The target is a 2'-5' RNA ligase superfamily protein from Halobacteria.

Target sequence: MYSVNVPVPGRVRTLANGLYPDLVSFEHVREEHSCLLKRLGEADHVAQLQHRAHRALEGTPAVEARITGIEYFAEPPLGSAPVVYFAVESPGLESIHANLAETFDPVDDLEGDDYVPHVTLARGGDLETAKRLAGREIEPIRWTVSELEFWDGTEKLSVSRVTLE

Starting antibody Fv, with each chain numbered sequentially: VH: EVQLVESGGGLVQPGRSLRLSCTASGFTISSSYMDWVRQAPGKGLEWVAEINTFSGKIHTEYAESVKGRFTISRDDSKSIVYLQMNSLRTEDTALYYCTRLPVNKQSPNQRYGMDVWGKGTTVTVSS VL: DIQMTQSPSSVSASVGDRVTITCRASQSINSYLNWYQQKPGKAPKLLIYKYWKLHSGVPSRFSGSGSGTDFTLTISSLQPEDFASYFCQQVRLFPFTFGGGTKVEME

Predicted structure:
């Protein structure tokens, strides 16, 4: 499974790590944090998939992104519920996602008009705990997204980077 | 064509009851979040109630001012949403709108905007 | 309850003017802010959802911006059909409260 991901700044990872005591009751607590921008699927020829992604991103400007709060997916289409996450607010990232969806078919129910940029913190647990966490205020974090990653979800590594203009 | 048509408004005395109906066409109400919003004469908009399907179950929510007095329900086979209004008070006097509220398909707890409104039905509570 | 404070309560403007309307929430509503237009005797019409996304068929002269608690609706060049009342609404937490409205009227 390959994807284009948004690297998160160290401040976001530090904030996420500070929430661990509040997340311990969930079935799965993320140790590594990322923001998925677009799923690309599987490939027989990774280099061809990578070239298609890089071409689709040519001329894409750098965009602003912001962590604004804790939210949750109550009924995610796949995997354990709920998903607790940092909300990423970025009209720019949603525009990049829409452009990539013109080249790479959107995944039903996850992508296209329903795409929600986010940084997963934990999943699988009590819905009322997720609701309480979502009511909690956190310090906003802003950054400029100037670089994206071509990600190998199987090997869990960055294959290449794309610099935005 | 997506439409919502309200009916059942009228003039009633305090303490009496009315049932409002909202007839939907062009979409399936059982898979939609449906809300009532009211507007008192010369005043702003006030959310009243919602009926939705979440985790395979029907849920309802109410504004505190109407909780215990109003009941939202629906008849999926007739494509009608109801608002049963009991123990009406003069402050319930308003134009009542039926609305549709689209939600995110990944997470139906994330609401978008009320994209379809009826024309409203007037409820006047006066002695 | 989350209070939505809308300002100004009214604005007099001419065709071609840039009009800015603000909406402030008493606590964070993340991105869950809608804008509606209402003309006298008519139901509200959705303009913008998720604070920045234009509803289908809404002219591009309308735009939304903001974050968390402070949100803005902008009409870049006012047209005759834009004289109306405008309302914001939060849909993060029940009850889904509306702002008090802003009347945009001809100068």
């Amino acid at each position: 499974m390959y994807s284009v991901n948004v690297p998160v700044p160290g401040r976001v990872r530090t904030l996420a790590n500070g929430l661990y005591p509040d997340l311990v009751s969930f079935e799965h607590v993320r140790e590594e944090h990322s923001c998925l921008l677009k799923r690309l699927g599987e490939a027989d020829h990774v280099a061809q998939l990578q070239h298609r992604a890089h071409r689709a991103l040519e001329g894409t400007p750098a965009v602003e992104a912001r962590i604004t709060g804790i939210e949750y997916f109550a009924e995610p289409p796949l995997g354990s519920a709920p998903v607790v996450y940092f909300a990423v607010e970025s009209p720019g990232l949603e525009s990049i996602h829409a452009n990539l969806a013109e080249t790479f078919d959107p995944v039903d129910d996850l992508e296209g008009d329903d795409y929600v940029p986010h940084v997963t913190l934990a999943r699988g647990g009590d819905l009322e705990t997720a609701k309480r966490l979502a009511g909690r205020e956190i310090e906003p974090i802003r950054w400029t997204v100037s670089e994206l990653e071509f990600w190998d979800g199987t090997e869990k590594l960055s294959v290449s980077r794309v610099t935005l203009e | 064509e997506v439409q919502l048509v309200e009916s059942g408004g009228g003039l009633v005395q305090p303490g009496r009851s009315l049932r409002l109906s909202c007839t939907a066409s062009g979409f399936t109400i059982s898979s939609s979040y449906m809300d009532w919003v009211r507007q008192a004469p010369g005043k702003g908009l006030e959310w009243v109630a919602e009926i939705n399907t979440f985790s395979g179950k029907i849920h309802t929510e109410y504004a505190e001012s109407v909780k215990g007095r109003f009941t939202i329900s629906r008849d999926d086979s007739k494509s009608i949403v109801y608002l049963q209004m009991n123990s009406l008070r003069t402050e319930d006097t308003a134009l009542y709108y039926c609305t549709r509220l689209p939600v995110n398909k990944q997470s139906p707890n994330q609401r978008y905007g009320m994209d379809v409104w009826g024309k409203g039905t007037t409820v006047t509570v006066s002695s | 309850d989350i209070q939505m404070t809308q300002s100004p309560s009214s604005v007099s403007a001419s065709v071609g003017d840039r009009v800015t309307i603000t909406c402030r929430a008493s606590q964070s509503i993340n991105s869950y802010l809608n804008w509606y237009q209402q003309k006298p005797g008519k139901a509200p019409k959705l303009l913008i959802y998720k604070y920045w996304k234009l509803h289908s068929g809404v002219p591009s002269r309308f735009s939304g911006s903001g974050s968390g608690t402070d949100f803005t609706l902008t009409i870049s060049s006012l047209q005759p059909e834009d004289f109306a009342s405008y309302f914001c609404q939060q849909v993060r937490l029940f009850p889904f409260t509306f702002g008090g409205g802003t009347k945009v009227e001809m100068e």

All structures and effects on binding here are computed predictions, not measurements.

The first trial makes the light-chain substitution Trp52Phe, and the design ranks about the same. The smaller ring rests against target Pro91 and Glu94 just as tryptophan does, so either aromatic seems to serve. The starting design remains the current lead.

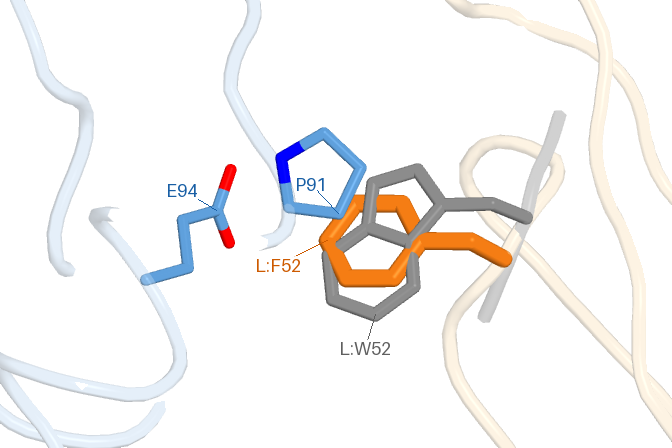
Light-chain Trp52Phe is shown with the old side chain in gray, the new one in orange, and target Pro91 and Glu94 in blue. Dashes in these pictures mark polar contacts in a single prediction; the text goes by what most predictions agree on, which may be fewer bonds.

Light-chain Leu33Phe leaves the modelled interface essentially unchanged. Neither side chain keeps up a contact with the target, so the extra bulk has little obvious use, and leucine stays.

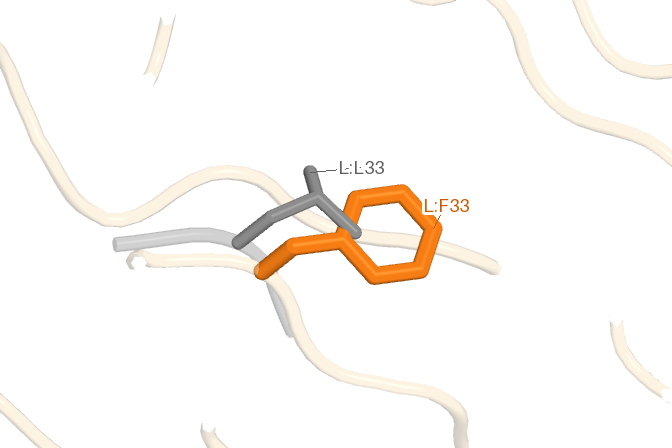
Light-chain Leu33Phe appears with no target residue close enough to draw.

With heavy-chain Phe54Leu, the ranking holds level, and the substitution is not kept. Phenylalanine lies against target Ala74 and Glu75, whereas leucine has no lasting partner. That patch of packing appears dispensable.

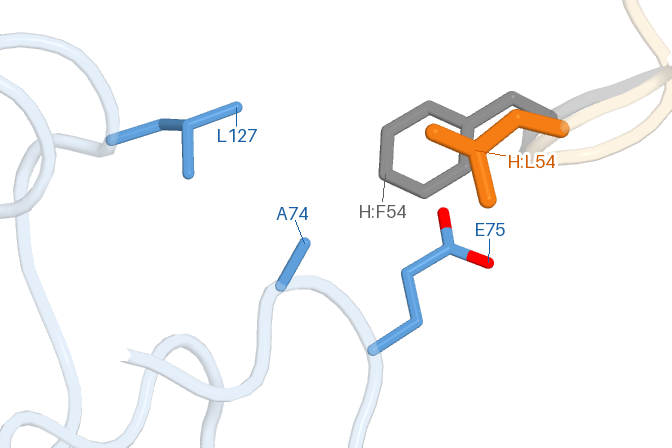
Heavy-chain Phe54Leu is shown near target Ala74, Glu75 and Leu127.

Heavy-chain Asn109Phe ranks on a par with the current lead and does not replace it. Both side chains lean on target Tyr72, and pairing aromatic rings there brings no evident advantage.

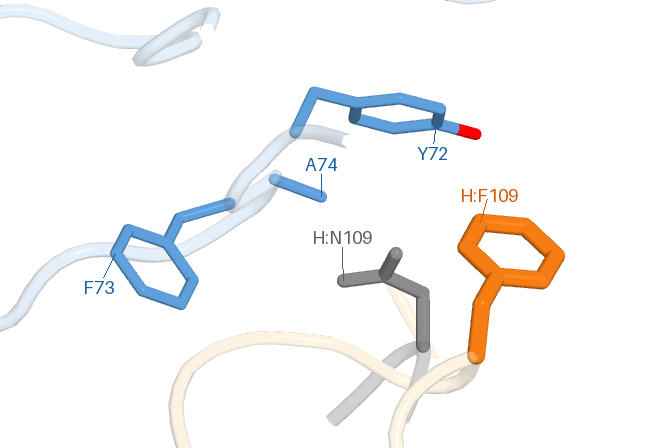
Heavy-chain Asn109Phe is drawn with target Tyr72, Phe73 and Ala74.

The next trial combines light-chain Asn30Asp/Ser31Met/Arg92Thr, and the modelled interface deteriorates. Position 30 loses its hydrogen bond to target Glu71, and position 92 loses its bond to the backbone of target Ala134. Methionine still touches target Glu89, but without the bond that serine's backbone makes. Placing a negative aspartate near a glutamate is plausibly unfavorable, though the three effects cannot be separated.

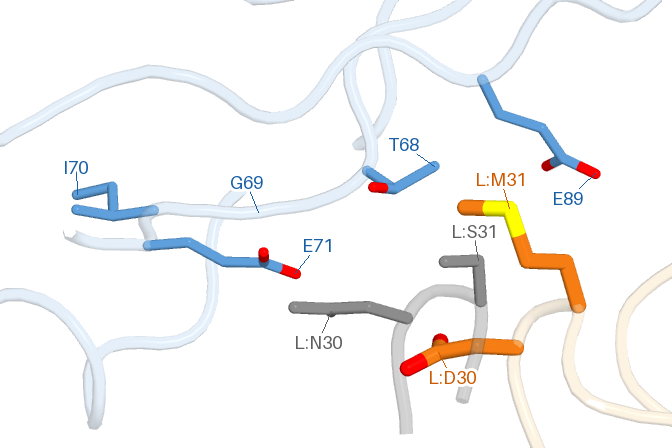
Light-chain Asn30Asp/Ser31Met is shown with target Thr68, Gly69, Ile70, Glu71 and Glu89.

Heavy-chain Asn104Arg ranks far worse. Arginine preserves the hydrogen bond to the backbone of target Asp114, but its packing moves from that residue to target Val116. The backbone of heavy-chain Lys105 loses its own bond to Asp114, and heavy-chain Ser55 stops bonding to target Glu75. A positive charge might look ideal beside an aspartate, yet no salt bridge forms, and the longer side chain probably displaces the loop.

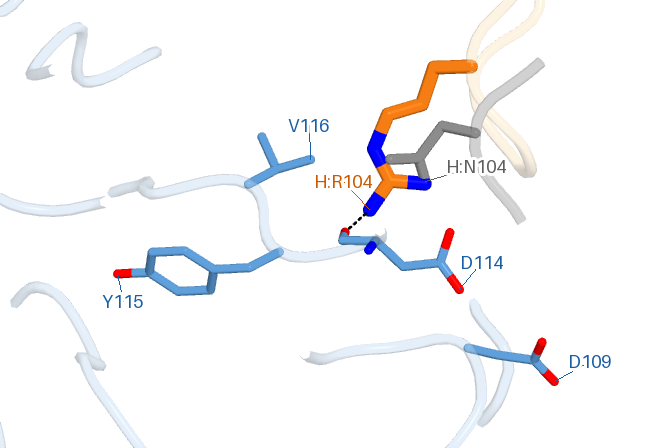
Heavy-chain Asn104Arg appears beside target Asp109, Asp114, Tyr115 and Val116.

When heavy-chain Ser55Gly/Asn104Gln is joined by light-chain Tyr32Pro, the design ranks worse. Glutamine behaves much like arginine: it keeps the bond to the backbone of target Asp114 but shifts toward target Val116, while neighboring loop residues lose bonds to Asp114. Glycine only grazes target Glu75, and proline gives up tyrosine's hydrogen bond and packing with target Glu71. Any of these could contribute.

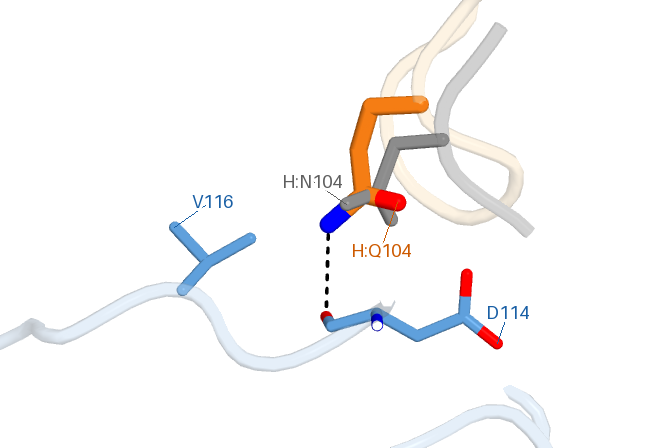
Heavy-chain Asn104Gln is drawn with target Asp114 and Val116.

Heavy-chain Tyr112Leu makes no appreciable difference to the ranking. Leucine has no hydroxyl and drops tyrosine's hydrogen bond to target Asp114, which suggests that this particular bond adds little.

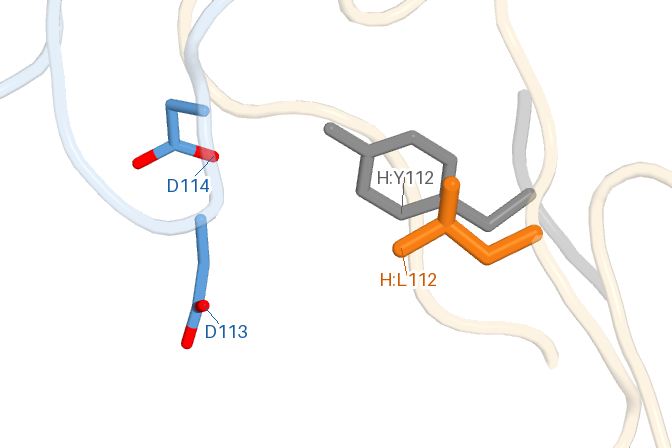
Heavy-chain Tyr112Leu is shown near target Asp113 and Asp114.

After heavy-chain Ser55Ala, the modelled interface is about as good as before. Serine bonds to target Glu75 through both side chain and backbone, while alanine merely brushes it. Such bonds can be worth little when water is able to replace them. The starting design is still the current lead.

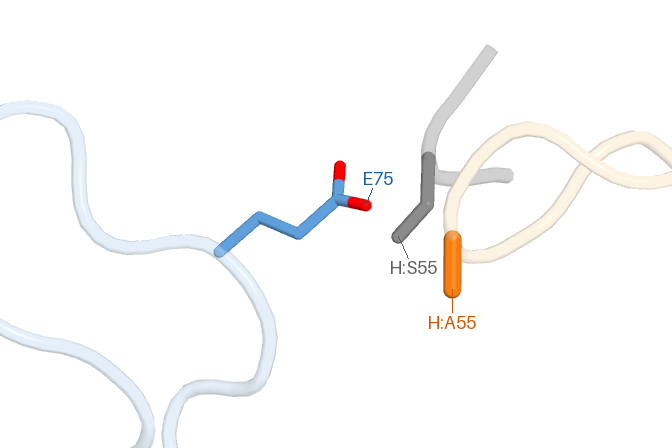
Heavy-chain Ser55Ala appears next to target Glu75.

Heavy-chain Ser55Val comes together with light-chain Ser31Ala/Trp52Phe, and the modelled interface improves. Valine retains only the backbone hydrogen bond to target Glu75. Alanine stays against target Glu89 but loses its backbone bond, and phenylalanine still covers target Pro91 and Glu94. Elsewhere, heavy-chain Lys105 meets target Asp109, and the backbones of heavy-chain Gln106 and target Glu75 pair up. Those additions also occur in trials with no gain, so the contacts do not explain the result. All three substitutions enter the current lead.

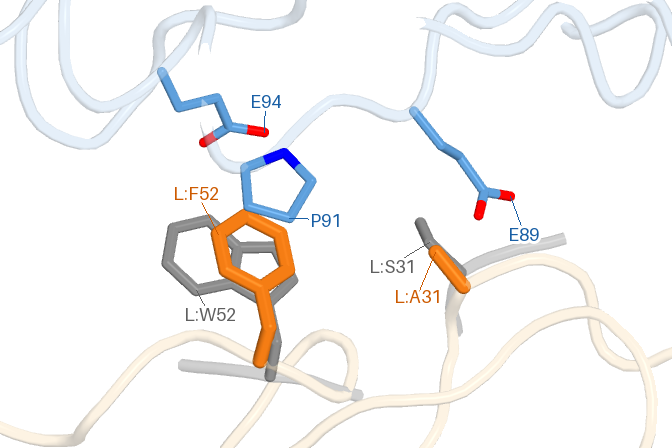
Light-chain Ser31Ala/Trp52Phe is shown with target Glu89, Pro91 and Glu94.

Adding heavy-chain Gln106Arg/Ser107Asn and light-chain Tyr32Phe gives a design that ranks worse. Arginine keeps glutamine's place against target Phe73, Pro77 and Leu110, and asparagine adds hydrogen bonds to target Glu71 and Tyr85. Phenylalanine, however, lacks tyrosine's hydroxyl and loses touch with Glu71, while heavy-chain Lys105, Pro108 and Asn109 each lose packing. These losses may outweigh the new bonds.

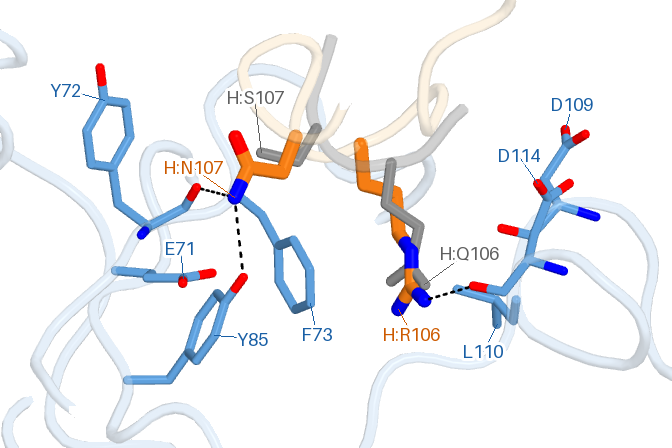
Heavy-chain Gln106Arg/Ser107Asn is drawn among target Glu71, Tyr72, Phe73, Tyr85, Asp109, Leu110 and Asp114.

With heavy-chain Asn109Lys, the modelled interface deteriorates. Lysine hydrogen-bonds to target Tyr72 instead of lying against it, and nearby heavy-chain Gln106 loses its backbone bond to target Glu75 and its contact with target Pro77. Since asparagine and phenylalanine both nestle against the tyrosine and fare alike, packing may be what counts here.

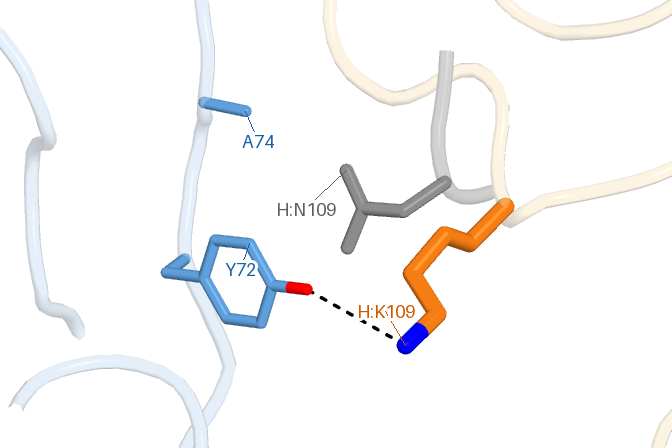
Heavy-chain Asn109Lys appears with target Tyr72 and Ala74.

Light-chain Tyr32Leu, tried alone, ranks far worse. Leucine supplies neither the hydrogen bond nor the ring contact that tyrosine offers target Glu71, and several heavy-chain contacts with target Glu75 also disappear. This trial isolates position 32 and suggests that its tyrosine helps seat the wider interface.

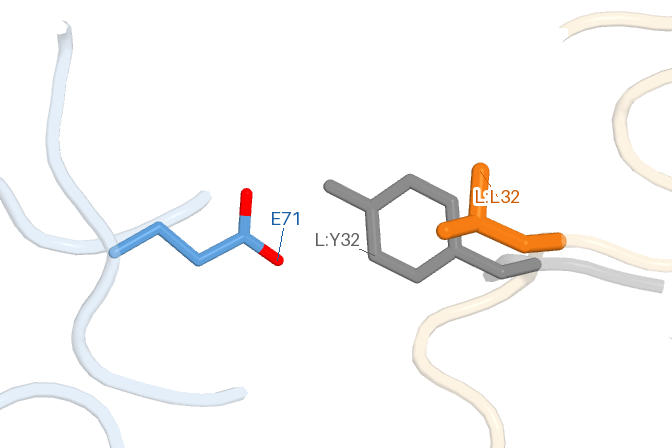
Light-chain Tyr32Leu is shown beside target Glu71.

On making light-chain Tyr51Val, the modelled interface deteriorates sharply. In the current lead this tyrosine hydrogen-bonds to target Arg66, which short, nonpolar valine cannot do. Light-chain Ser67 picks up a bond to the same arginine, but apparently cannot stand in for the tyrosine.

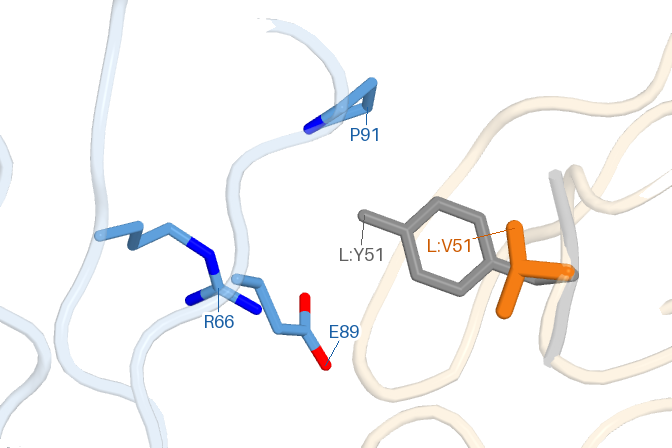
Light-chain Tyr51Val is drawn with target Arg66, Glu89 and Pro91.

A trial of heavy-chain Val55Tyr/Pro108Tyr with light-chain Tyr32Lys ranks far worse. The tyrosine at 55 spreads over target Ala74, Glu75 and Leu127, the one at 108 keeps proline's contact with Glu75, and lysine forms a salt bridge with target Glu71. These contacts look favorable and do not account for the drop. Losing the ring at light-chain 32 or proline's stiffening of the loop might be responsible.

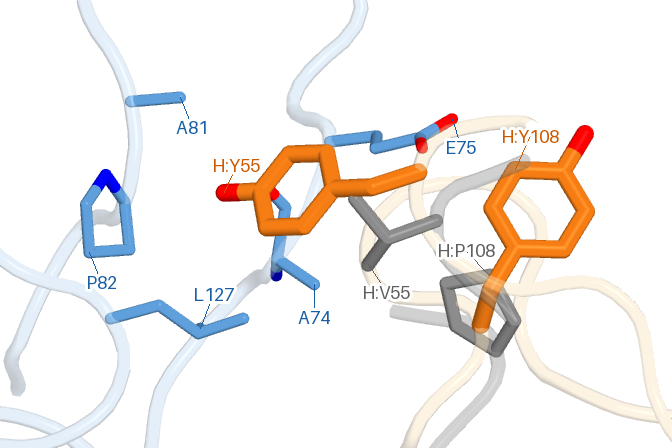
Heavy-chain Val55Tyr/Pro108Tyr appears with target Ala74, Glu75, Ala81, Pro82 and Leu127.

Heavy-chain Ser107Phe/Asn109Val plus light-chain Lys53His causes the modelled interface to deteriorate greatly. Serine bonds to the backbone of target Tyr72 and tucks against Phe73, whereas phenylalanine lies against target Tyr85, Val116 and His118. Valine only skims Tyr72, and histidine turns lysine's salt bridge with target Glu94 into a hydrogen bond. Bulk at 107 may unseat the loop, although no trial isolates it. The current lead stays as it is.

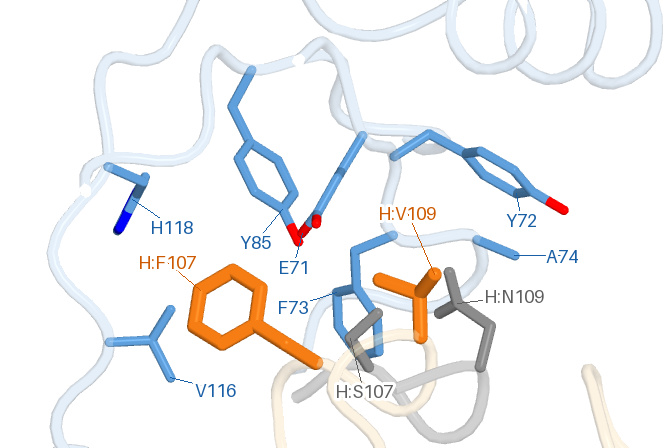
Heavy-chain Ser107Phe/Asn109Val is shown with target Glu71, Tyr72, Phe73, Ala74, Tyr85, Val116 and His118.

Light-chain Asn30Arg ranks better and becomes the current lead. Asparagine's hydrogen bond to target Glu71 gives way to a salt bridge, and arginine also lies along target Gly69 and bonds to the backbones of target Ile70, Ala134 and Arg136. Light-chain Arg92 gains a salt bridge with target Glu137 as well. A long, positive hydrogen-bond donor seems well matched to this cluster of acidic and backbone oxygens, where aspartate finds no partner.

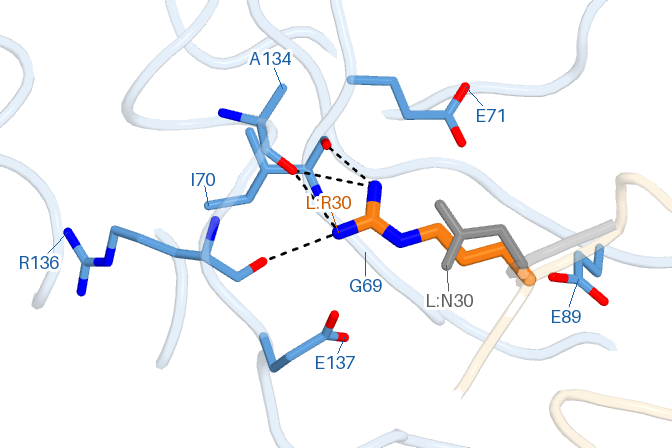
Light-chain Asn30Arg is drawn among target Gly69, Ile70, Glu71, Glu89, Ala134, Arg136 and Glu137.

The best design overall thus carries heavy-chain Ser55Val and light-chain Asn30Arg/Ser31Ala/Trp52Phe. It ranks far better than the start, and its interface is predicted with confidence.

Final sequence: VH: EVQLVESGGGLVQPGRSLRLSCTASGFTISSSYMDWVRQAPGKGLEWVAEINTFVGKIHTEYAESVKGRFTISRDDSKSIVYLQMNSLRTEDTALYYCTRLPVNKQSPNQRYGMDVWGKGTTVTVSS VL: DIQMTQSPSSVSASVGDRVTITCRASQSIRAYLNWYQQKPGKAPKLLIYKYFKLHSGVPSRFSGSGSGTDFTLTISSLQPEDFASYFCQQVRLFPFTFGGGTKVEME

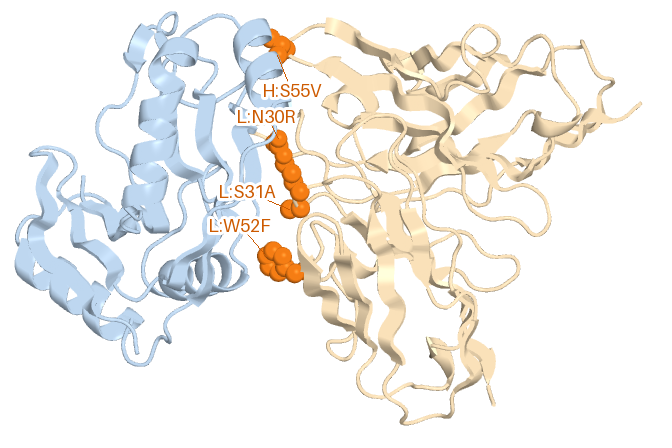
The whole final complex shows the target in pale blue and the binder in pale orange, with side chains that differ from the start as orange spheres.

Against this target, the predictions favor a light chain that holds target Glu71 with arginine at 30 and tyrosine at 32, and reaches target Arg66 with tyrosine at 51. Replacing either tyrosine with the aliphatic residue tried there is very costly. Light-chain 52 accepts either tryptophan or phenylalanine, while light-chain Ala31 and Phe52 and heavy-chain Val55 are supported as an improvement only together.

In the heavy chain, the predictions favor preserving the fit of the loop from 104 to 109. That means compact asparagine at 104 beside target Asp114, and a side chain at 109 that lies against target Tyr72. Keeping heavy-chain Gln106, Ser107 and Pro108 also looks prudent, though that evidence comes from combined substitutions, while heavy-chain 54, 55 and 112 are more forgiving. Longer side chains at heavy-chain 104 and lysine at 109 are best avoided: even on this acidic surface, added positive charge is predicted to help only where it fits without disturbing the surrounding loop.